A nanobody against RecX, substitution by substitution

The starting design was a nanobody of 118 residues, modelled against a helical surface of the regulatory protein RecX from Enterobacteriaceae. It met that surface with its CDR2 and CDR3 loops and one face of its framework. The structures and outcomes described here all came from computation rather than measurement, and real binding may differ.

The target sequence: MPAVPQKVMGPARIRQELNQKGISREATEKAMRECDIDWCALARDQATRKYGEPLPTVFSEKVKIQRFLLYRGYLMEDIQDIWRNFAD

The starting nanobody: QVKLEESGGGLVQAGGSLRLSCAASGSIRSIDGIGWFRQAPGKEREFVADIRTDDDTTYYADSVKGRFTIYRDNYKNTVYLQMNSLKPEDTAVYYCNAYDERYDEDYWGQGTQVTVSS

The two are predicted to dock like this:
């Protein structure tokens, strides 16, 4: 089984790439709605692959995780919820 | 190693403006982004804005969108945060933070106080 790249890009990066390919804003938003992707869950998965489970809750670590996900195109609204969607 | 020096903080009336500066020096070629966080007394430090060094993509917290603008000067390796229409709730220590994705490391400035009086 070949090694699989671990990076899954978030919605902002995907929208940027579609725009660069000349796809209209309307077509892009339609495709994004039809995919029905749980971006918070994907963001959490990307974070846990790099930082482990459970995700660190120390403030300085949360800042690093936030930056890591922002740069992959995830939105702050999804990133802030990666800790809140888990009941302890 | 990366050194960050913040400046531009101060006291301003509500509705006023300030511009913060974050000058980066040292091994800055590896820095993938520079941004701002803030911490009000008794609260957690929170994200404000960020700019990527490769394509200048910007990010903003919802609470500052439309009022704050982040941008950079490539020759000085300085990132600016233009803060307009300031409110008392913007009162905080503002921290510059630089991120090195290669080593998953970040660097913090010392902080600069912004005080917005009503």
């Amino acid at each position: 089984m070949p090694a699989v790249p671990q990076k899954v890009m978030g919605p902002a990066r995907i929208r940027q790439e579609l725009n660069q390919k000349g796809i209209s804003r309307e077509a892009t938003e339609k495709a994004m709605r039809e995919c029905d992707i749980d971006w918070c869950a994907l963001a959490r998965d990307q974070a846990t692959r790099k930082y482990g489970e459970p995700l660190p809750t120390v403030f300085s670590e949360k800042v690093k995780i936030q930056r890591f996900l922002l740069y992959r195109g995830y939105l702050m609204e999804d990133i802030q919820d990666i800790w809140r969607n888990f009941a302890d | 190693q990366v050194k960050l020096e913040e400046s531009g903080g101060g006291l301003v009336q509500a509705g006023g403006s300030l511009r913060l500066s974050c000058a980066a020096s040292g091994s800055i070629r590896s820095i993938d982004g520079i941004g701002w966080f803030r911490q009000a007394p008794g609260k957690e430090r929170e994200f404000v804005a960020d700019i990527r060094t490769d394509d200048d993509t910007t990010y903003y917290a919802d609470s500052v969108k439309g009022r704050f603008t982040i941008y950079r000067d490539n020759y000085k390796n300085t990132v600016y945060l233009q803060m307009n229409s300031l409110k008392p709730e913007d009162t905080a220590v503002y921290y510059c933070n630089a991120y090195d994705e290669r080593y998953d490391e970040d660097y913090w400035g010392q902080g600069t106080q912004v005080t917005v009086s009503s």

Residues are numbered sequentially along each chain, not by an antibody scheme. In the binder's framework, Phe37 and Trp108 rested on the target's Val63, Arg45 on Phe59, and Phe47 on Leu70 and Met76. In CDR2, Asp50 formed a salt bridge with the target's Arg67, while Arg52 and Tyr59 lay against Tyr71. CDR3 reached the target's Arg67 through Asn97 and Tyr99, and its Lys64 through Asp106. This design was the first lead.

The I34K variant's predicted affinity for the target was maintained. The binder's Ile34, in CDR1, had only grazed the target's Tyr71, and lysine merely brushed Tyr71 and Arg67. Nearby contacts shifted, with gains and losses that may have cancelled out. The starting design remained the current lead.

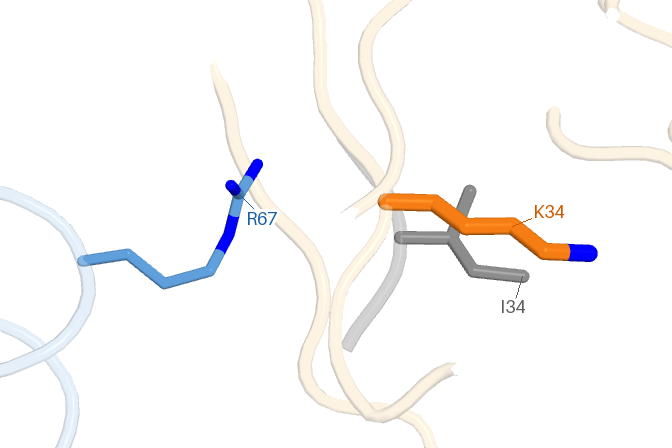
I34K near the target's Arg67, with the old side chain in gray, the new one in orange and target residues in blue. Here and below, any dashes link polar atoms that lie close in one sampled model; only those that persist from model to model count as bonds in the text.

With Y59L, the binder was predicted to bind less readily. Tyr59, in CDR2, had lain against the target's Leu70 and Tyr71, whereas the leucine variant could not be placed reliably. Leucine is hydrophobic too, but perhaps lacked the reach and flat face of the ring. Tyrosine stayed.

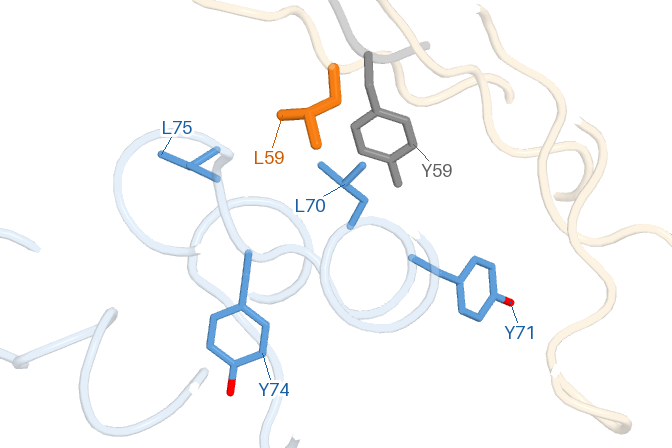
Y59L beside the target's Leu70, Tyr71, Tyr74 and Leu75.

Next to the current lead, the D106R variant was expected to bind far worse. Asp106, in CDR3, had sat against the target's Lys64, and with arginine no dependable complex emerged. A long, positive side chain beside that lysine was plausibly repelled, and the substitution was dropped.

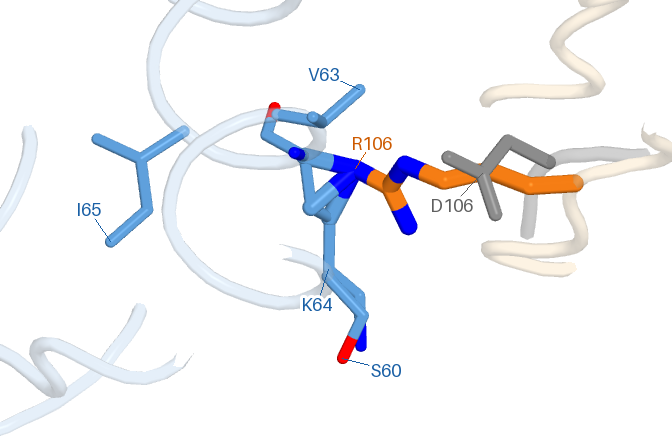
D106R with the target's Ser60, Val63, Lys64 and Ile65.

As for D104Y, the modelled binding was about as tight as the current lead's. Asp104, in CDR3, had touched the target's Lys50 and hydrogen-bonded to Tyr51. Tyrosine gave up Tyr51 but hydrogen-bonded to Lys50 and made a backbone hydrogen bond with Lys64. This looked like an even trade, and the lead kept its aspartate.

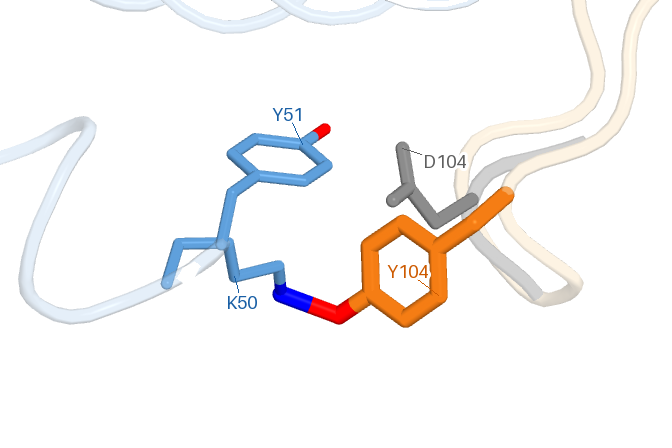
D104Y beside the target's Lys50 and Tyr51.

All told, the Y99E variant was predicted to bind more strongly. Tyr99, in CDR3, had leaned on the target's Arg67, Phe68 and Tyr71. Glutamate left the aromatic residues, lay along Lys64 and Arg67, and formed a salt bridge with Arg67. The binder's Asp104 also moved from Lys50 into a salt bridge with Lys64, while Phe37 and Trp108 reached the target's Phe59. Matching the charge of this basic patch apparently outweighed the lost ring contacts. The variant became the current lead.

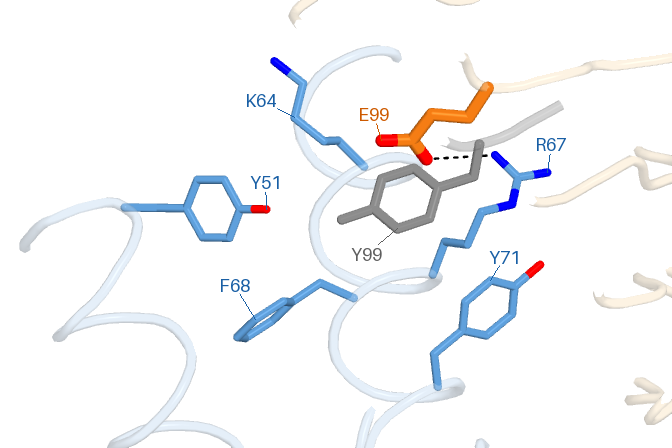
Y99E among the target's Tyr51, Lys64, Arg67, Phe68 and Tyr71.

The I51W variant's computed affinity fell sharply. Ile51, in CDR2, had scarcely touched the target's Tyr71, and the tryptophan variant had no trustworthy placement. The contacts did not explain this, though a bulky ring may have disturbed the nanobody's own packing. Isoleucine was retained.

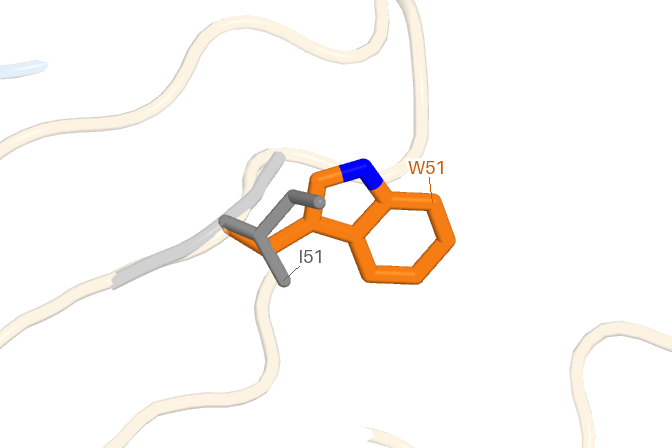
I51W laid onto the earlier design's pose, with no target residue close enough to be drawn.

Once it carried G33W, the binder was expected to bind more readily. Gly33, in CDR1, had no side chain to offer and only skimmed the target's Arg67 and Tyr71. Tryptophan settled against Arg67 and Leu70, probably filling empty space with a ring well suited to lying against arginine. Around the target's Tyr71, the binder's Asp54 gained a hydrogen bond as Asp50 lost one, and Tyr59 lost contact. The binder's Trp108 exchanged Val63 for a hydrogen bond to Ser60. G33W joined Y99E in the current lead.

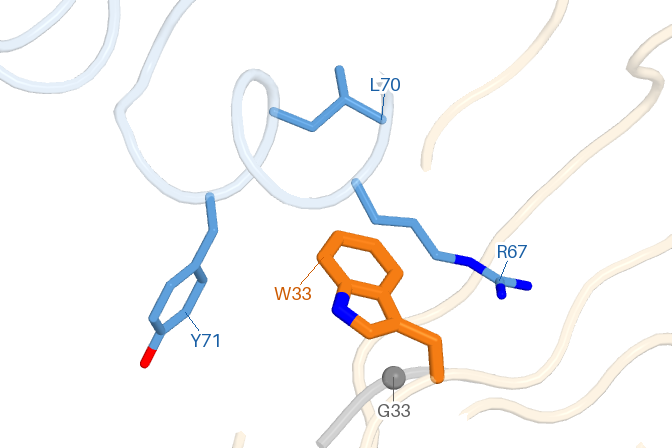
G33W with the target's Arg67, Leu70 and Tyr71.

Compared with that lead, R52M + D106Y was predicted to bind much worse. Arg52, in CDR2, had rested on the target's Tyr71, though close to the like charge of Arg13. Asp106, in CDR3, had hydrogen-bonded to Ser60 and touched Lys64. Methionine removed the like charge, yet the variant found no convincing position on the target. Either substitution could have been responsible, and neither was kept.

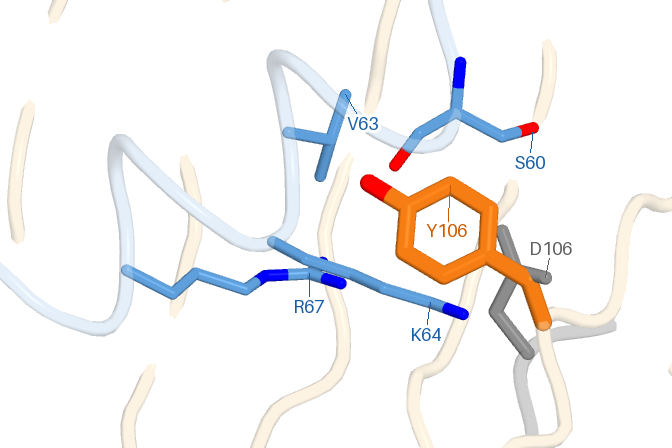
D106Y laid onto the earlier design's pose, with the target's Ser60, Val63, Lys64 and Arg67.

For A98S, predicted binding was much like the current lead's. Alanine and serine at this CDR3 position both made only glancing contact with the target's Arg67. The added hydroxyl seemed to find no partner on the target, and alanine stayed.

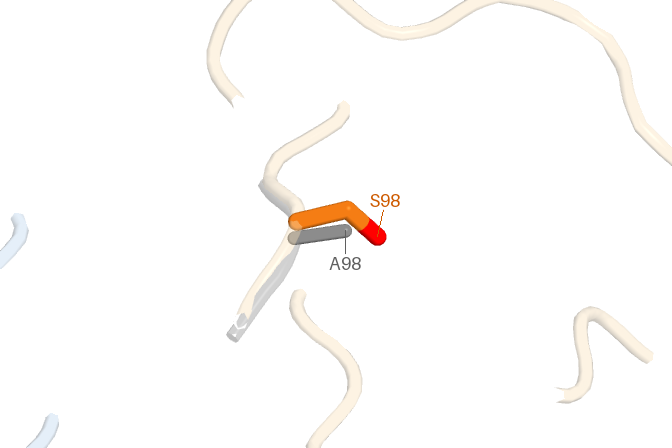
A98S, with no target residue near enough to be drawn.

Overall, the D54R variant was expected to bind far more weakly. Asp54, in CDR2, had hydrogen-bonded to the target's Tyr71, and with arginine the placement became uncertain. A short carboxylate readily accepts a hydrogen bond from a tyrosine hydroxyl, a role arginine probably could not fill. The lead was unchanged.

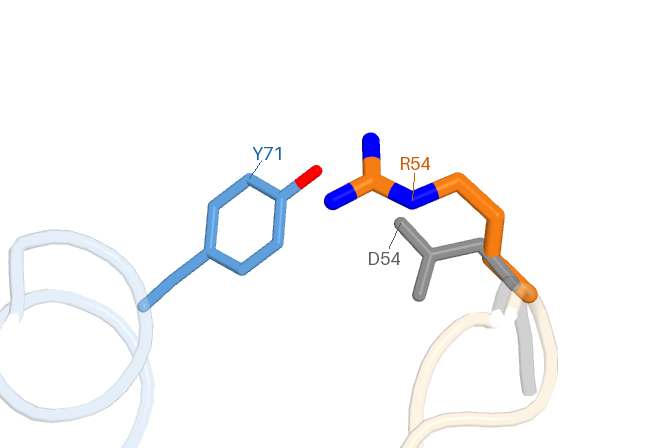
D54R laid onto the earlier design's pose, beside the target's Tyr71.

The N97R variant's predicted affinity dropped steeply. Asn97, in CDR3, had hydrogen-bonded to the target's Arg67, and its replacement left no reliable complex. Arginine presumably took away a compact hydrogen-bond partner while crowding one positive charge against another. It was not adopted.

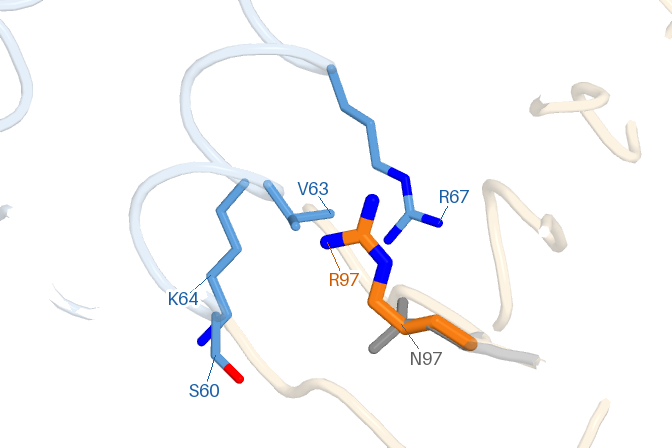
N97R laid onto the earlier design's pose, with the target's Ser60, Val63, Lys64 and Arg67.

With D54I, the binder was modelled as binding far less readily. Isoleucine made no lasting contact with the target, so the CDR2 hydrogen bond to Tyr71 disappeared, as did the bond from the binder's Trp108 to Ser60. Taken with D54R, this suggested that the position needed a hydrogen-bond acceptor. Aspartate remained.

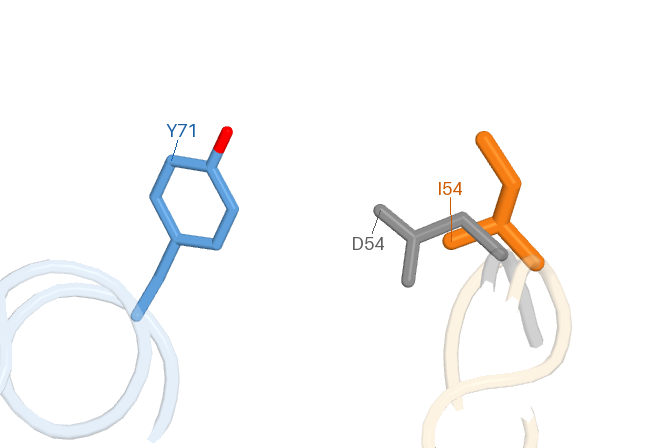
D54I near the target's Tyr71.

Set against the current lead, D55N + D106L was predicted to bind better. Asp55, in CDR2, had made no consistent contact, and asparagine just grazed the target's Tyr71, against which the binder's Asp54 now also nestled. In CDR3, leucine gave up the hydrogen bond from Asp106 to the target's Ser60 but fitted against Ser60, Val63 and Lys64. Trp108 lost its bond to Ser60 too. A moderately sized hydrophobic side chain could suit the valine and the lysine's carbon chain, but the substitutions arrived together, so neither could take the credit alone. Both entered the current lead.

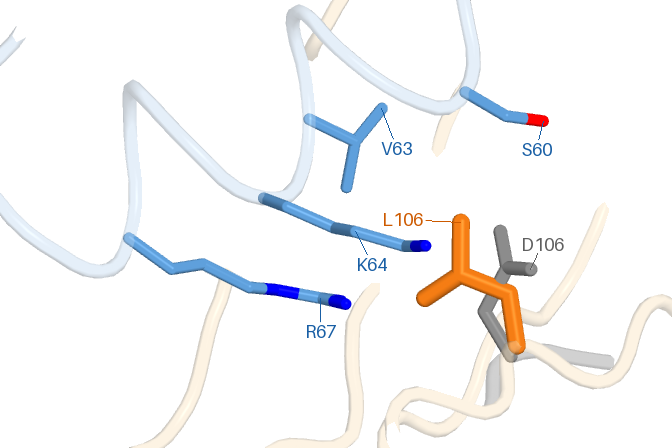
D106L with the target's Ser60, Val63, Lys64 and Arg67.

As for Y59L on this new background, binding was computed to be much looser. Leucine still touched the target's Leu70, as tyrosine had, but the surroundings rearranged. The binder's Phe47 lost Met76 and Asp54 lost its hold on Tyr71, which Asn55 and Thr57 engaged instead. The tyrosine may therefore have helped to position its neighbours, and it was kept.

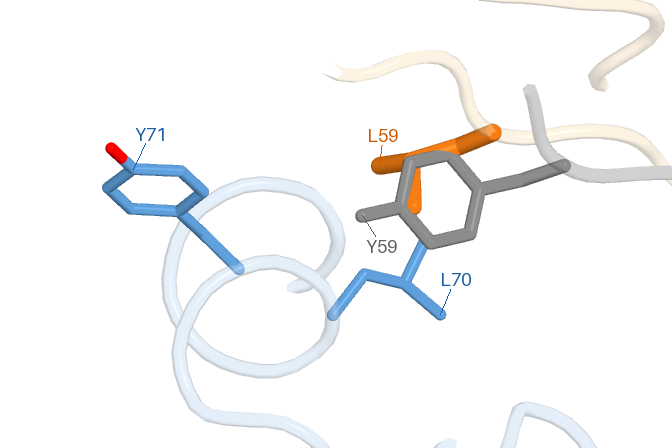
Y59L beside the target's Leu70 and Tyr71.

All told, N97M + L106M was predicted to bind far more weakly. In CDR3, Asn97 had hydrogen-bonded to the target's Arg67, and Leu106 had covered Ser60, Val63 and Lys64. With both replaced by methionine, the complex could not be modelled with confidence. Losing the asparagine would fit the N97R result, but the effects could not be separated. Both substitutions were discarded.

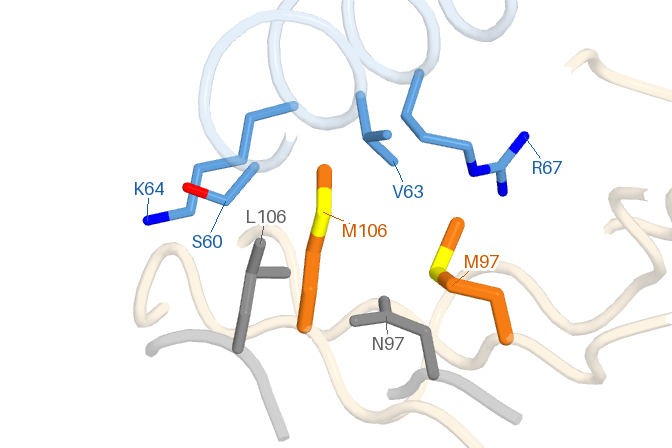
N97M + L106M with the target's Ser60, Val63, Lys64 and Arg67.

The Y59G variant's expected affinity decreased greatly. Glycine removed the CDR2 side chain that had rested on the target's Leu70, and no credible placement remained. An empty space and a more flexible backbone were both possible causes. The current lead stood.

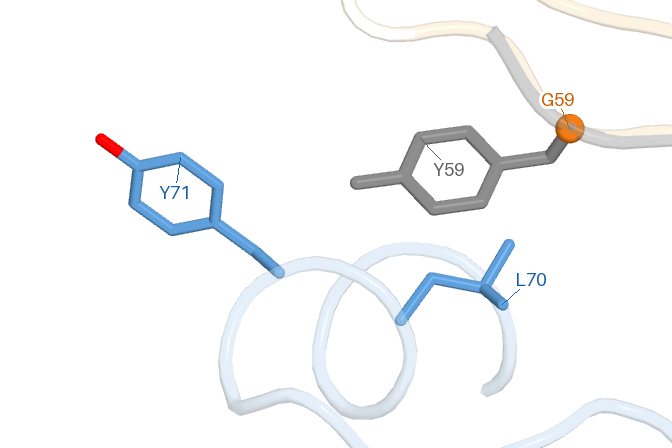
Y59G laid onto the earlier design's pose, with the target's Leu70 and Tyr71.

Carrying G35S, the binder was predicted to bind less readily. Gly35, in CDR1, had made only faint contact with the target's Arg67, and serine hydrogen-bonded to it. The binder's Asp50 also pressed closer to Arg67, but Glu99 lost contact with Lys64. The new bond perhaps came at the cost of a well-arranged charged cluster, and glycine stayed.

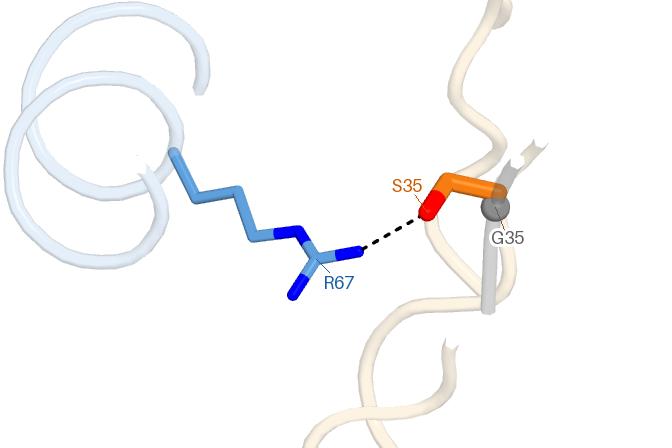
G35S beside the target's Arg67.

Next to the current lead, the Y59I variant was expected to bind worse. Isoleucine preserved the CDR2 contact with the target's Leu70, but the binder's Phe47 lost touch with Gln66. As with leucine, reaching Leu70 did not seem sufficient to replace the ring, and the substitution was set aside.

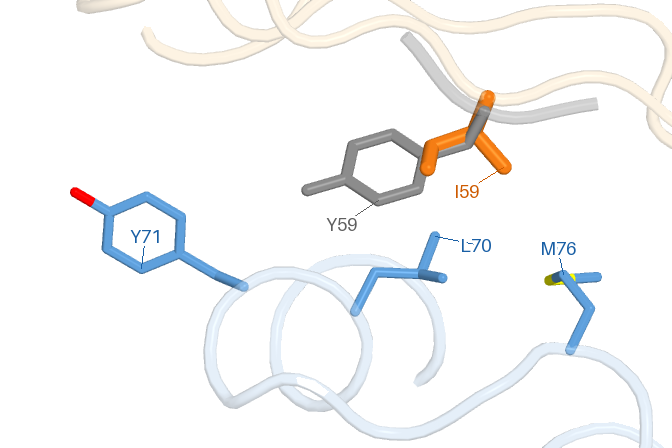
Y59I with the target's Leu70, Tyr71 and Met76.

For N97L, predicted binding was far looser. Leucine resembles asparagine in size but could not supply this CDR3 position's side-chain hydrogen bond to the target's Arg67, and the variant had no dependable placement. That pointed to the polar amide, beyond size alone, as the useful feature. Asparagine was retained.

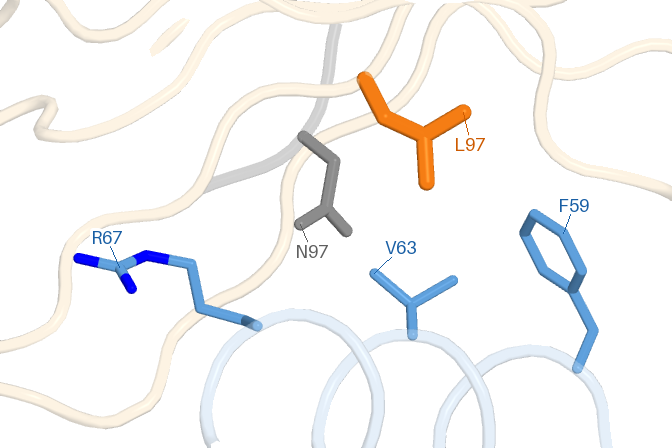
N97L with the target's Phe59, Val63 and Arg67.

The best design overall was thus G33W + D55N + Y99E + D106L. It was predicted to bind far better than the start, with a confidently modelled interface.

Its sequence: QVKLEESGGGLVQAGGSLRLSCAASGSIRSIDWIGWFRQAPGKEREFVADIRTDNDTTYYADSVKGRFTIYRDNYKNTVYLQMNSLKPEDTAVYYCNAEDERYDELYWGQGTQVTVSS

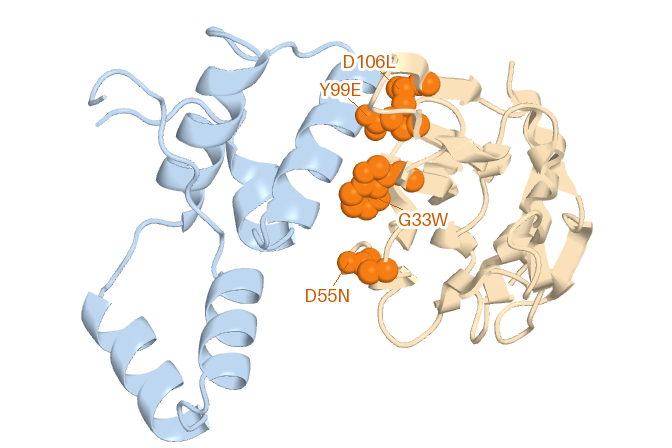
The whole final complex, with the target in pale blue, the binder in pale orange and the side chains that differ from the start as orange spheres.

What the predictions favored, above all, was a binder built around the target's Arg67 and Lys64. Arg67 took salt bridges from the binder's Asp50 and Glu99, a hydrogen bond from Asn97 and the ring of Trp33. Lys64 was met by Glu99 and Asp104, although tyrosine had served equally well at 104 in the starting design. The target's Tyr71 favored a short hydrogen-bond acceptor at binder position 54, with Arg52 alongside, and Leu70 was best served by tyrosine at 59. The framework's Phe37, Arg45, Phe47 and Trp108 covered the target's Phe59, Val63, Gln66 and Met76, and leucine suited position 106, at least in company with Asn55.

The predictions argued against arginine at binder positions 54, 97 and 106, against hydrophobic replacements for Asp54 or Asn97, and against aliphatic residues or glycine in place of Tyr59. They also disfavored tryptophan at 51 and serine at 35, where even an added hydrogen bond came with weaker predicted binding.